# A nanobody against a TusE/DsrC/DsvC family sulfur relay protein

The target is a bacterial sulfur relay protein of the TusE/DsrC/DsvC family: MAIELDGQTIRTNHDGYVLDRDKWTPALAEVLARLDGIELTEEHWQVILYLRDFYKEYGISPNVRVMLKHMREQWGDERVDRDHLYDLFPKGPAFQGTKYAGLPKPHACVDG

The binder starts as this nanobody: QVQLVESGGGLVQAGASLRLSCAASGSLDDSIFNLMGWYRQAPGKQRELVAAIILGNDATNYADSVKGRFTISRDRAKNMVYLQMNSLKPEDTAVYYCNFLSQYGDELTESWGQGTQVTVSS

This is the structural model for those sequences.
């Protein structure tokens, strides 16, 4: 589909993943989340930016368990669990997180 | 523990091609969460990702500075990863490192080769 943002047309595949990752902006992340009925909070942004940094460093996305371990360390709360990530990203933290981060869709075999 | 050995570096003139090879010893899991990659480090600079290939689906990623010139590929039967470097520039001069990244459970681990020098003269 096509998203009109700040005078640019940004194209996505049918699942909403951006085709040209160089066109990602924080404003695009908010549009993509809003299309899913999600308002991005500080915790959402911390996950999204972690995913972008991880991908920039390694060229791959983290699995959900690696992501969860990082978020526990960053938030300093060992009670953070999968349910917390799913509260933030109800259709899957790996799928929605990478979508809003402007990263490639995770392989269909991923956990969330 | 996977061990990695790079080869194929050398001194070449600008515009030339080189092919780097990385031989892996040990079992590589073909997971979509594992990858082989090439990094490089020029004198006085931080190490940067050059190219990566995801082991589960052969998806590739390239640094902008090498897109269209470098190609990463894999020979699964030989347990080898290659970096074909075309149209080399003096700015490509660096030590090139092979890397294996594994995500198992909640653990992220890396294995590194010793590096191979690539020098491109003008």
């Amino acid at each position: 589909m096509a998203i009109e943002l700040d005078g640019q047309t940004i194209r996505t595949n049918h699942d909403g993943y951006v085709l040209d990752r160089d066109k990602w902006t924080p404003a695009l992340a908010e549009v993509l989340a809003r299309l899913d009925g999600i308002e991005l909070t500080e915790e959402h942004w911390q996950v999204i930016l972690y995913l972008r940094d991880f991908y920039k460093e390694y060229g791959i996305s983290p699995n959900v368990r690696v992501m969860l371990k990082h978020m526990r360390e960053q938030w300093g709360d060992e009670r953070v669990d999968r349910d917390h990530l799913y509260d933030l990203f109800p259709k899957g933290p790996a799928f929605q997180g990478t979508k809003y981060a402007g990263l490639p869709k995770p392989h269909a075999c991923v956990d969330g | 523990q996977v061990q990695l050995v790079e080869s194929g570096g050398g001194l070449v003139q600008a515009g030339a091609s080189l092919r780097l090879s990385c031989a892996a010893s040990g079992s590589l899991d073909d997971s979509i969460f594992n990858l082989m990659g090439w990094y490089r480090q020029a004198p006085g600079k931080q190490r940067e990702l050059v190219a990566a290939i995801i082991l589960g689906n052969d998806a590739t990623n390239y640094a902008d500075s090498v897109k269209g010139r470098f190609t990463i590929s894999r020979d699964r039967a030989k347990n080898m990863v290659y970096l074909q470097m075309n149209s080399l520039k003096p700015e490509d001069t660096a030590v090139y490192y092979c890397n294996f990244l594994s995500q198992y459970g909640d653990e992220l681990t890396e294995s590194w080769g010793q590096g191979t020098q690539v020098t491109v003269s003008s």

The site spans a helical patch on the target (F54 to Y58), the loop that follows (G59 to N63), a helix bearing R65, V66 and K69, and a loop near the C-terminus (H107 to V110). Numbering is sequential along each chain and follows no antibody scheme. Every structure and outcome here reflects how a prediction model sees the interface; none is a laboratory result.

Each design is made from the baseline, the best binder so far, and compared with it. All edits are to the binder, and they carry forward only when a design becomes the baseline.

## The aromatic patch and the C-terminal loop

Design 1 makes L101M and L108Q in CDR3. Both leucines rest on target Y58, and L108 also meets target F54. Predicted binding is reduced. The model cannot place this binder reliably, so its contacts are unknown, but polar glutamine may be a poor partner for aromatic rings.

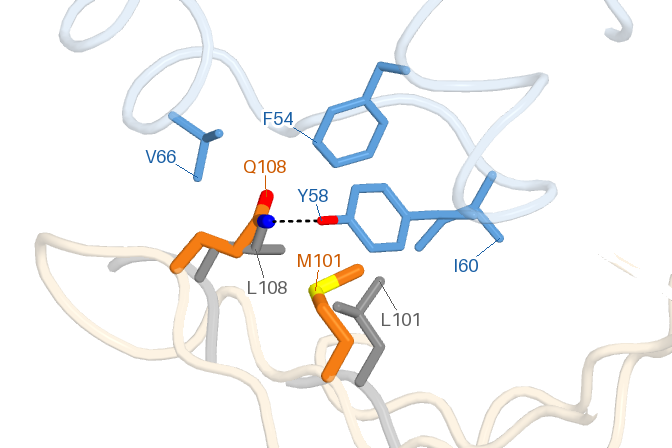
L101M and L108Q beside target F54 and Y58, with old side chains gray, new ones orange and target residues blue. In every panel, a dashed line is a polar contact in that particular model; the discussion ignores those that don't recur across predictions.

Design 2 combines I32Y, F33D and M36V in CDR1. I32 touches target H107, F33 covers target P62, N63 and V110, and M36 has no consistent partner. Predicted binding is improved, and this becomes the baseline. Y32 reaches target C109 as well as H107, while D33 only grazes the surface. Binder N61 trades packing against target Y55 for a hydrogen bond to the G59 backbone. The broad tyrosine ring may explain the gain, although no edit is isolated.

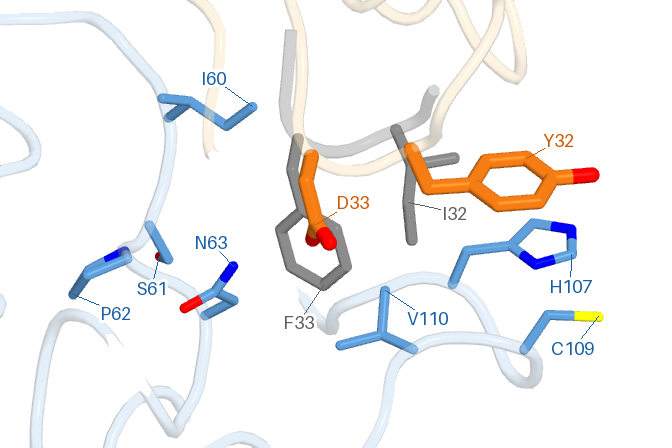
I32Y and F33D near target P62, N63, H107, C109 and V110.

Design 3 introduces D33T, N61S and L108F. D33 brushes target I60, N63 and V110, N61 bonds to target G59, and L108 lies against target F54 and Y58. Predicted binding is sharply reduced, and no dependable pose emerges. Serine may be too short for the bond, or phenylalanine too bulky for the patch.

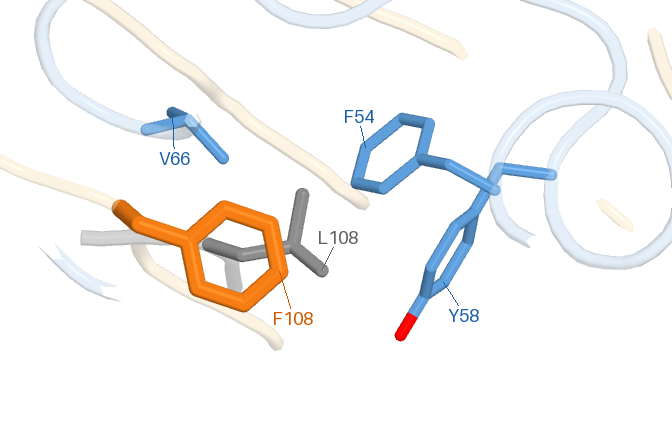
L108F beside target F54, Y58 and V66.

Design 4 pairs Y32D with G56A. Y32 sits against target H107 and C109, whereas G56 makes no lasting contact. Here predicted binding is reduced. Neither new residue holds the target, and hydrogen bonds gained with target N63 and R65 apparently fail to make up for the missing ring.

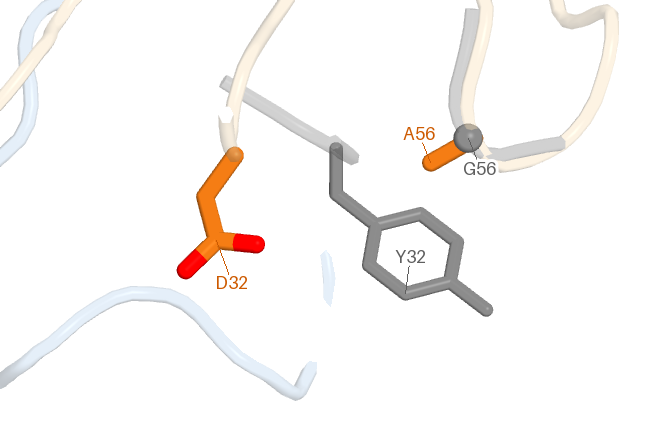
Y32D and G56A, with the old binder laid onto the new pose and no target residue near enough to draw.

## The central loop and its flanks

Design 5 applies D33E, A52K and G105L at points of light contact: D33 near target I60, N63 and V110, A52 near target Y58 and G59, and G105 near target N63, R65 and V66. The result is greatly reduced predicted binding, with no trustworthy placement. Each side chain grows, so crowding is a plausible cause.

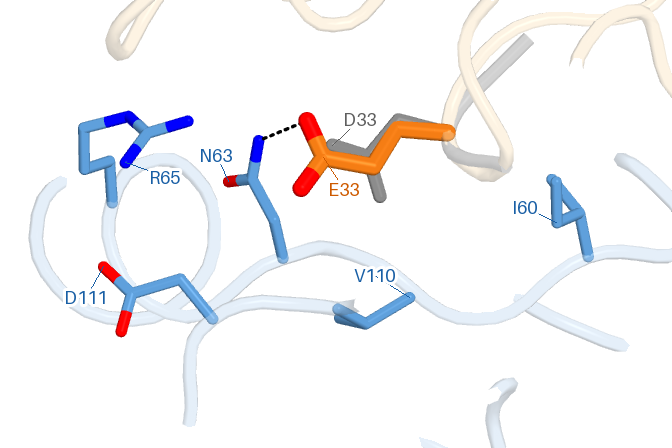
D33E among target I60, N63, R65, V110 and D111.

Design 6 carries Y32P, V36M and A59E. Of the old residues, only Y32 engages the target, at H107 and C109. Predicted binding is reduced. Proline keeps both partners and the other two positions stay unengaged, so the contacts do not explain the decline.

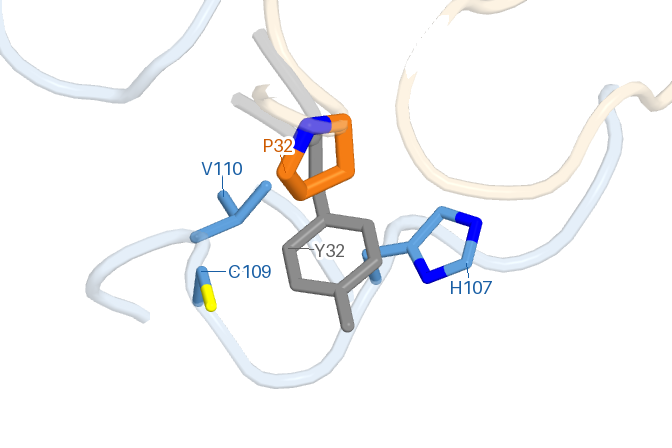
Y32P next to target H107, C109 and V110.

Design 7 makes G105S and D106Y, where G105 skims target N63, R65 and V66, and D106 leans on target R65 and K69. The pair reduces predicted binding. Y106 keeps those partners and adds target L68, while S105 hardly makes contact. Losing a negative charge beside basic residues, or losing glycine's flexibility, may outweigh the extra packing.

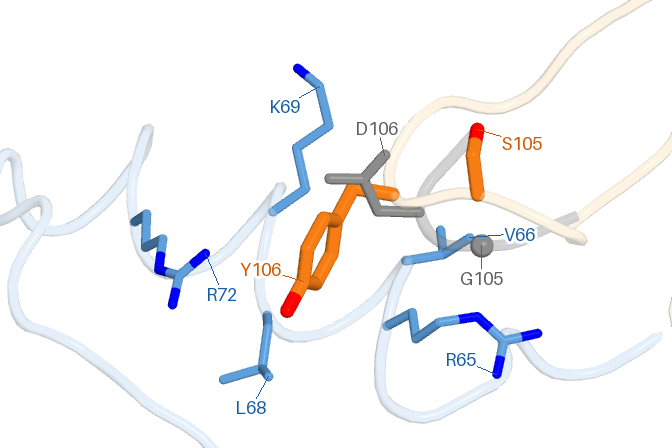
G105S and D106Y along target R65, V66, L68 and K69.

Design 8 joins Y32K to Q103F. Y32 contacts target H107 and C109, and Q103 hydrogen-bonds to the target backbone at S61 and N63. Predicted binding is strongly reduced. K32 retains only C109, and F103 settles against target F54 and V66. A phenyl ring cannot replace glutamine's hydrogen bonds, which probably contributes to the loss.

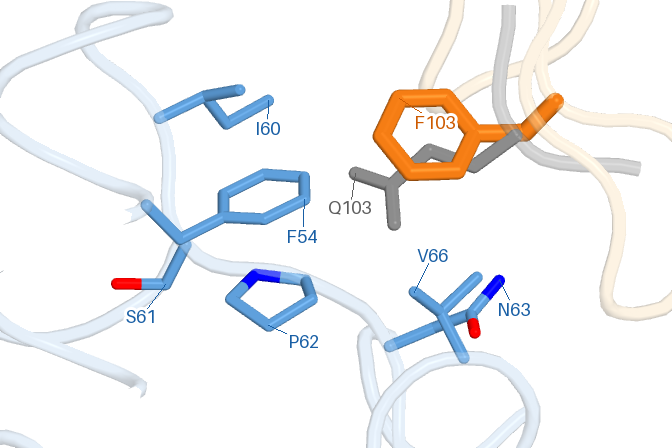
Q103F beside target F54, S61, P62, N63 and V66.

Design 9 brings in Y32I, L35I and L101V. On the target, Y32 meets H107 and C109, L35 meets G59 and I60, and L101 meets Y58. Predicted binding is reduced. I32 shifts to target C109 and V110, I35 keeps only I60, and V101 still reaches Y58. Hydrophobic character alone seems insufficient to preserve the fit.

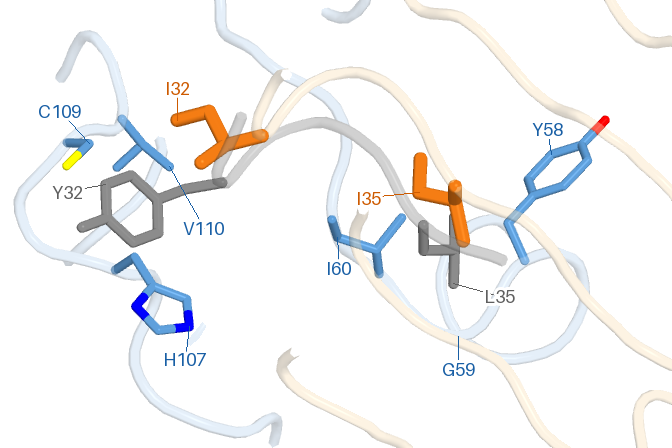
Y32I and L35I with target G59, I60, H107, C109 and V110.

## The basic helix and the neighboring loops

Design 10 makes Y32Q, opposite target H107 and C109, and E107D, at a salt bridge to target K69. A large reduction in predicted binding follows. Binder D107 preserves the bridge, but Q32 leaves both old partners for target A108. The lost ring is a likely cause, though the shorter acid may also matter.

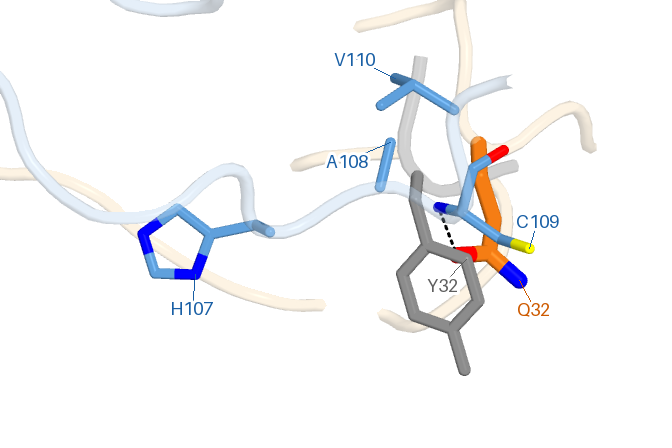
Y32Q near target H107, A108 and C109.

Design 11 couples Y32N with D106R, replacing the ring at target H107 and C109 and the acid at target R65 and K69. Predicted binding is much reduced. N32 holds only C109, and R106 scarcely reaches K69. Repulsion between arginine and the basic helix probably compounds the loss of packing.

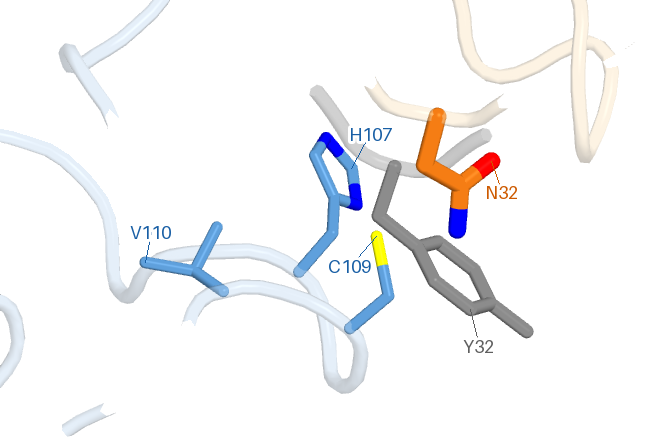
Y32N beside target H107, C109 and V110.

Design 12 contains D33H, A52Y and D106E. D33 and A52 lightly touch the target's central loop, and D106 rests on target R65 and K69. Predicted binding is steeply reduced. E106 gains a salt bridge to target R72 and Y52 bonds to the target G59 backbone, but binder Y39 and N61 lose their bonds to the backbone of target E57 and G59. The bulky tyrosine may be displacing its neighbors.

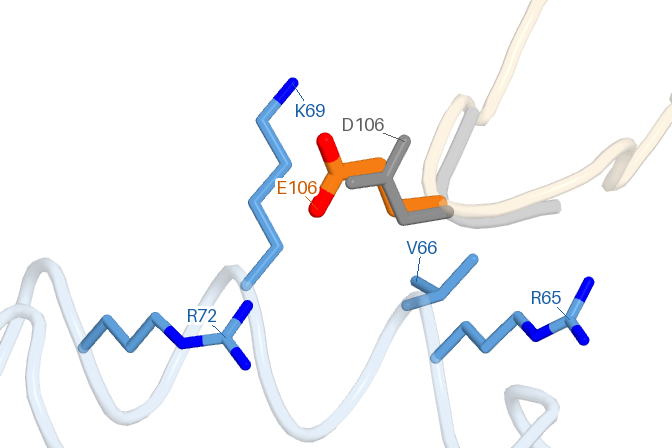
D106E with target R65, K69 and R72.

## The edges of the C-terminal loop

Design 13 makes Y32R, N34I and L35V. Y32 lies on target H107 and C109, N34 grazes target I60, and L35 covers target G59 and I60. Together the edits reduce predicted binding. R32 keeps both partners, I34 has none, and V35 retains I60. Arginine may mimic the ring imperfectly, but the contacts offer no clear explanation.

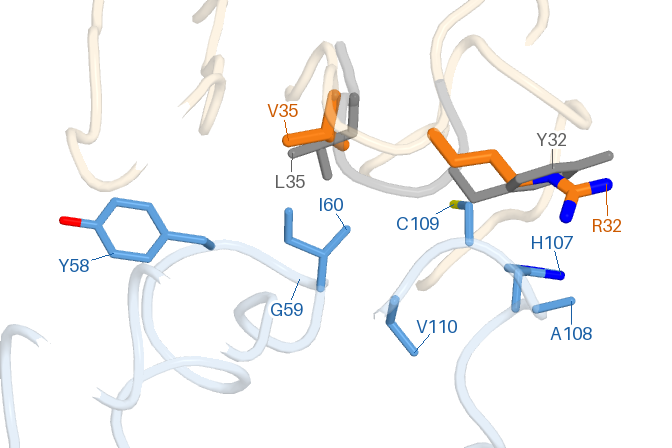
Y32R and L35V near target G59, I60, H107 and C109.

Design 14 combines D29E, Y32I and V36M, of which only position 32 has steady partners, target H107 and C109. Predicted binding is reduced. I32 now touches target A108 instead. Since positions 32 and 36 revert while D33 stays, F33D alone seems unlikely to account for the gain in design 2.

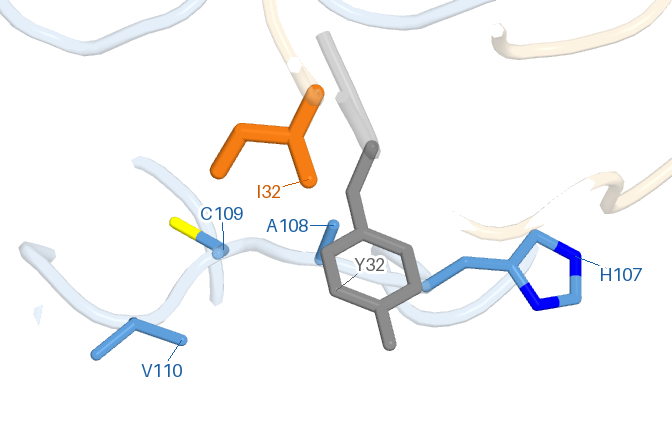
Y32I beside target H107, A108 and C109.

Design 15 pairs Y32K with I54L, changing residues that touch target H107 and C109, and target I60, respectively. Predicted binding is severely reduced. L54 keeps I60 and adds H107, but K32 disengages, and binder Q103 loses its bond to target S61. Both lysine designs thus give up ring packing and backbone bonding, either of which could be costly.

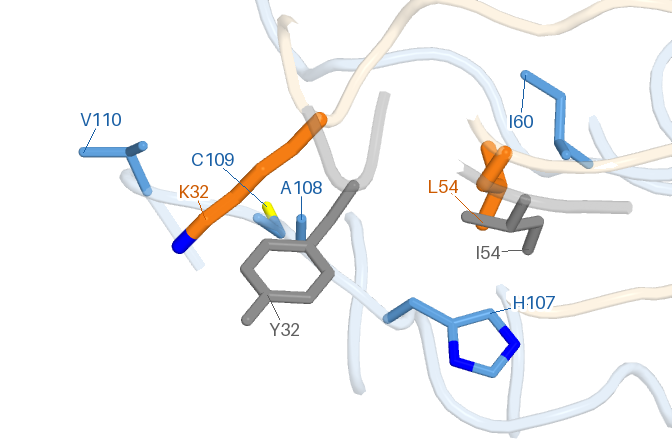
Y32K and I54L with target I60, H107 and C109.

Design 16 introduces A59E and S102L at positions with no regular target partner. Predicted binding is essentially unchanged. The new side chains also stay clear of the target, which probably explains the tolerance. Design 2 remains the baseline.

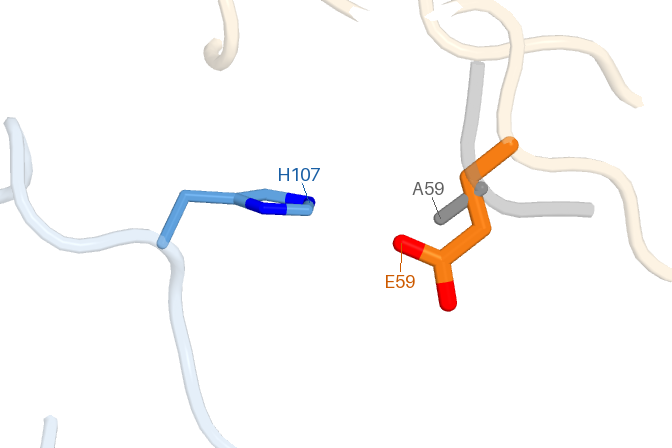
A59E with target H107.

## The surface around target Y58 and I60

Design 17 makes L35Y, Q103F and L108I. L35 sits on target G59 and I60, Q103 bonds to target S61 and N63, and L108 meets target F54 and Y58. Predicted binding is greatly reduced, and the pose is too uncertain to read. The added rings may crowd the central loop while removing glutamine's hydrogen bonds.

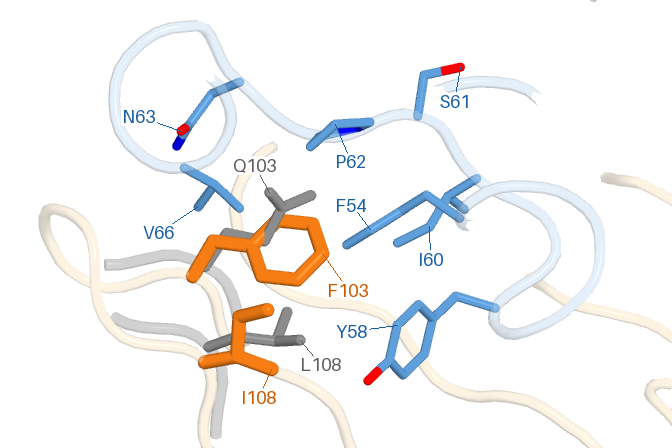
Q103F and L108I among target F54, Y58, S61 and N63.

Design 18 combines L35A and E110P. L35 contacts target G59 and I60, while E110 just brushes target Y58. Predicted binding is greatly improved, making this the baseline. A35 keeps I60, and P110 has no steady partner. Binder A52 now rests against target G59, and binder N61 both touches and hydrogen-bonds to target Y55. Alanine may let CDR2 settle closer, and proline may stiffen CDR3; their shares cannot be separated.

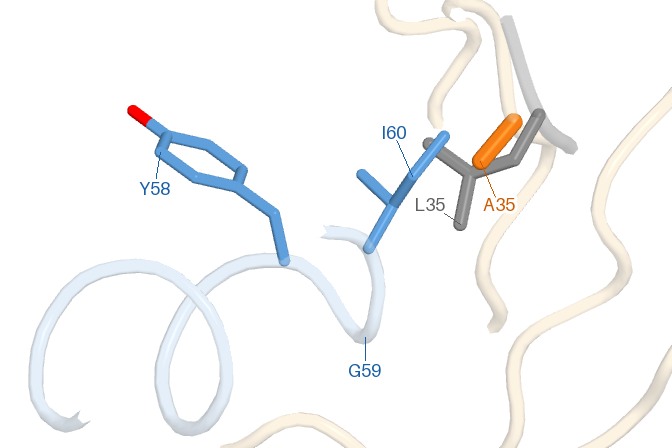
L35A beside target Y58, G59 and I60.

Design 19 applies A35L, N57R and Q103N. A35 touches target I60, N57 grazes target H107, and Q103 bonds to target S61 and N63 while lying against P62, N63 and V66. Predicted binding is sharply reduced. L35 regains target G59, R57 bonds to the target K105 backbone, and N103 keeps the hydrogen bonds but moves its packing to I60. Binder Y32, Y39 and L49 lose target H107, E57 and Y58, respectively, suggesting that the whole binder sits differently.

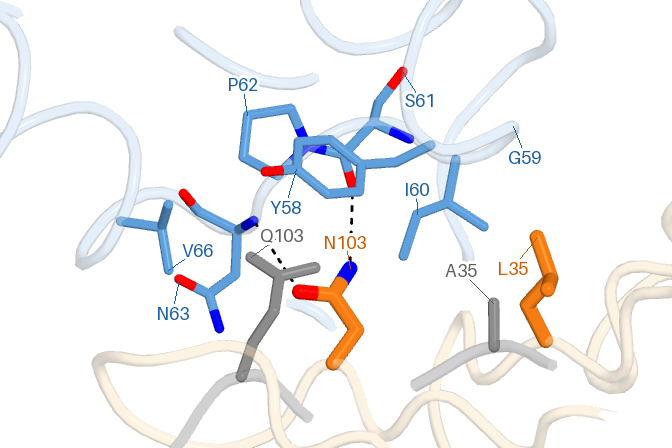
A35L and Q103N along target G59, I60, S61, P62 and N63.

## The whole interface

Design 18 is the best overall, with predicted binding greatly improved over the start. It carries I32Y, F33D, L35A, M36V and E110P.

Its sequence is: QVQLVESGGGLVQAGASLRLSCAASGSLDDSYDNAVGWYRQAPGKQRELVAAIILGNDATNYADSVKGRFTISRDRAKNMVYLQMNSLKPEDTAVYYCNFLSQYGDELTPSWGQGTQVTVSS

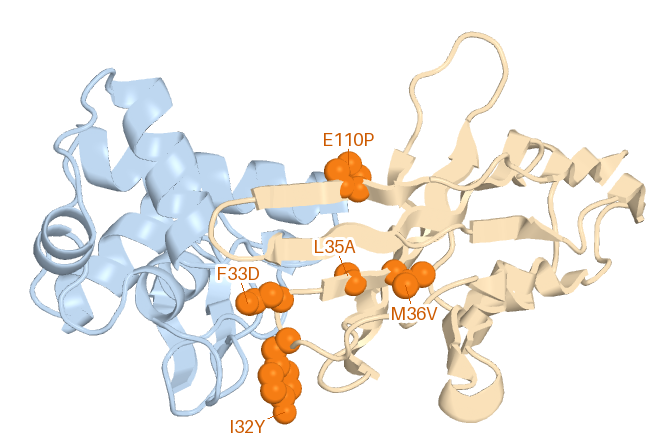
The final complex, with the target pale blue, the binder pale orange and side chains that differ from the start as orange spheres.

The predictions favor a binder that hydrogen-bonds to the backbone in and beside the target's central loop, through Y39, N61 and Q103, and packs on either side. Tyrosine at binder position 32 suits target H107 and C109; every replacement fares worse, though always alongside other edits. Leucines at 101 and 108 cover target F54 and Y58, and acids at 106 and 107 face the basic helix. Near target G59 and I60, the favored combination has alanines at 35 and 52 and isoleucine at 54, together with proline at 110 outside the contact surface.

The predictions argue against bulky residues at binder positions 35, 52 and 105, an aromatic ring at 103, and positive charge at 106, although each warning rests on combined edits. On this target, a new salt bridge or hydrogen bond seldom makes up for disturbing the existing fit.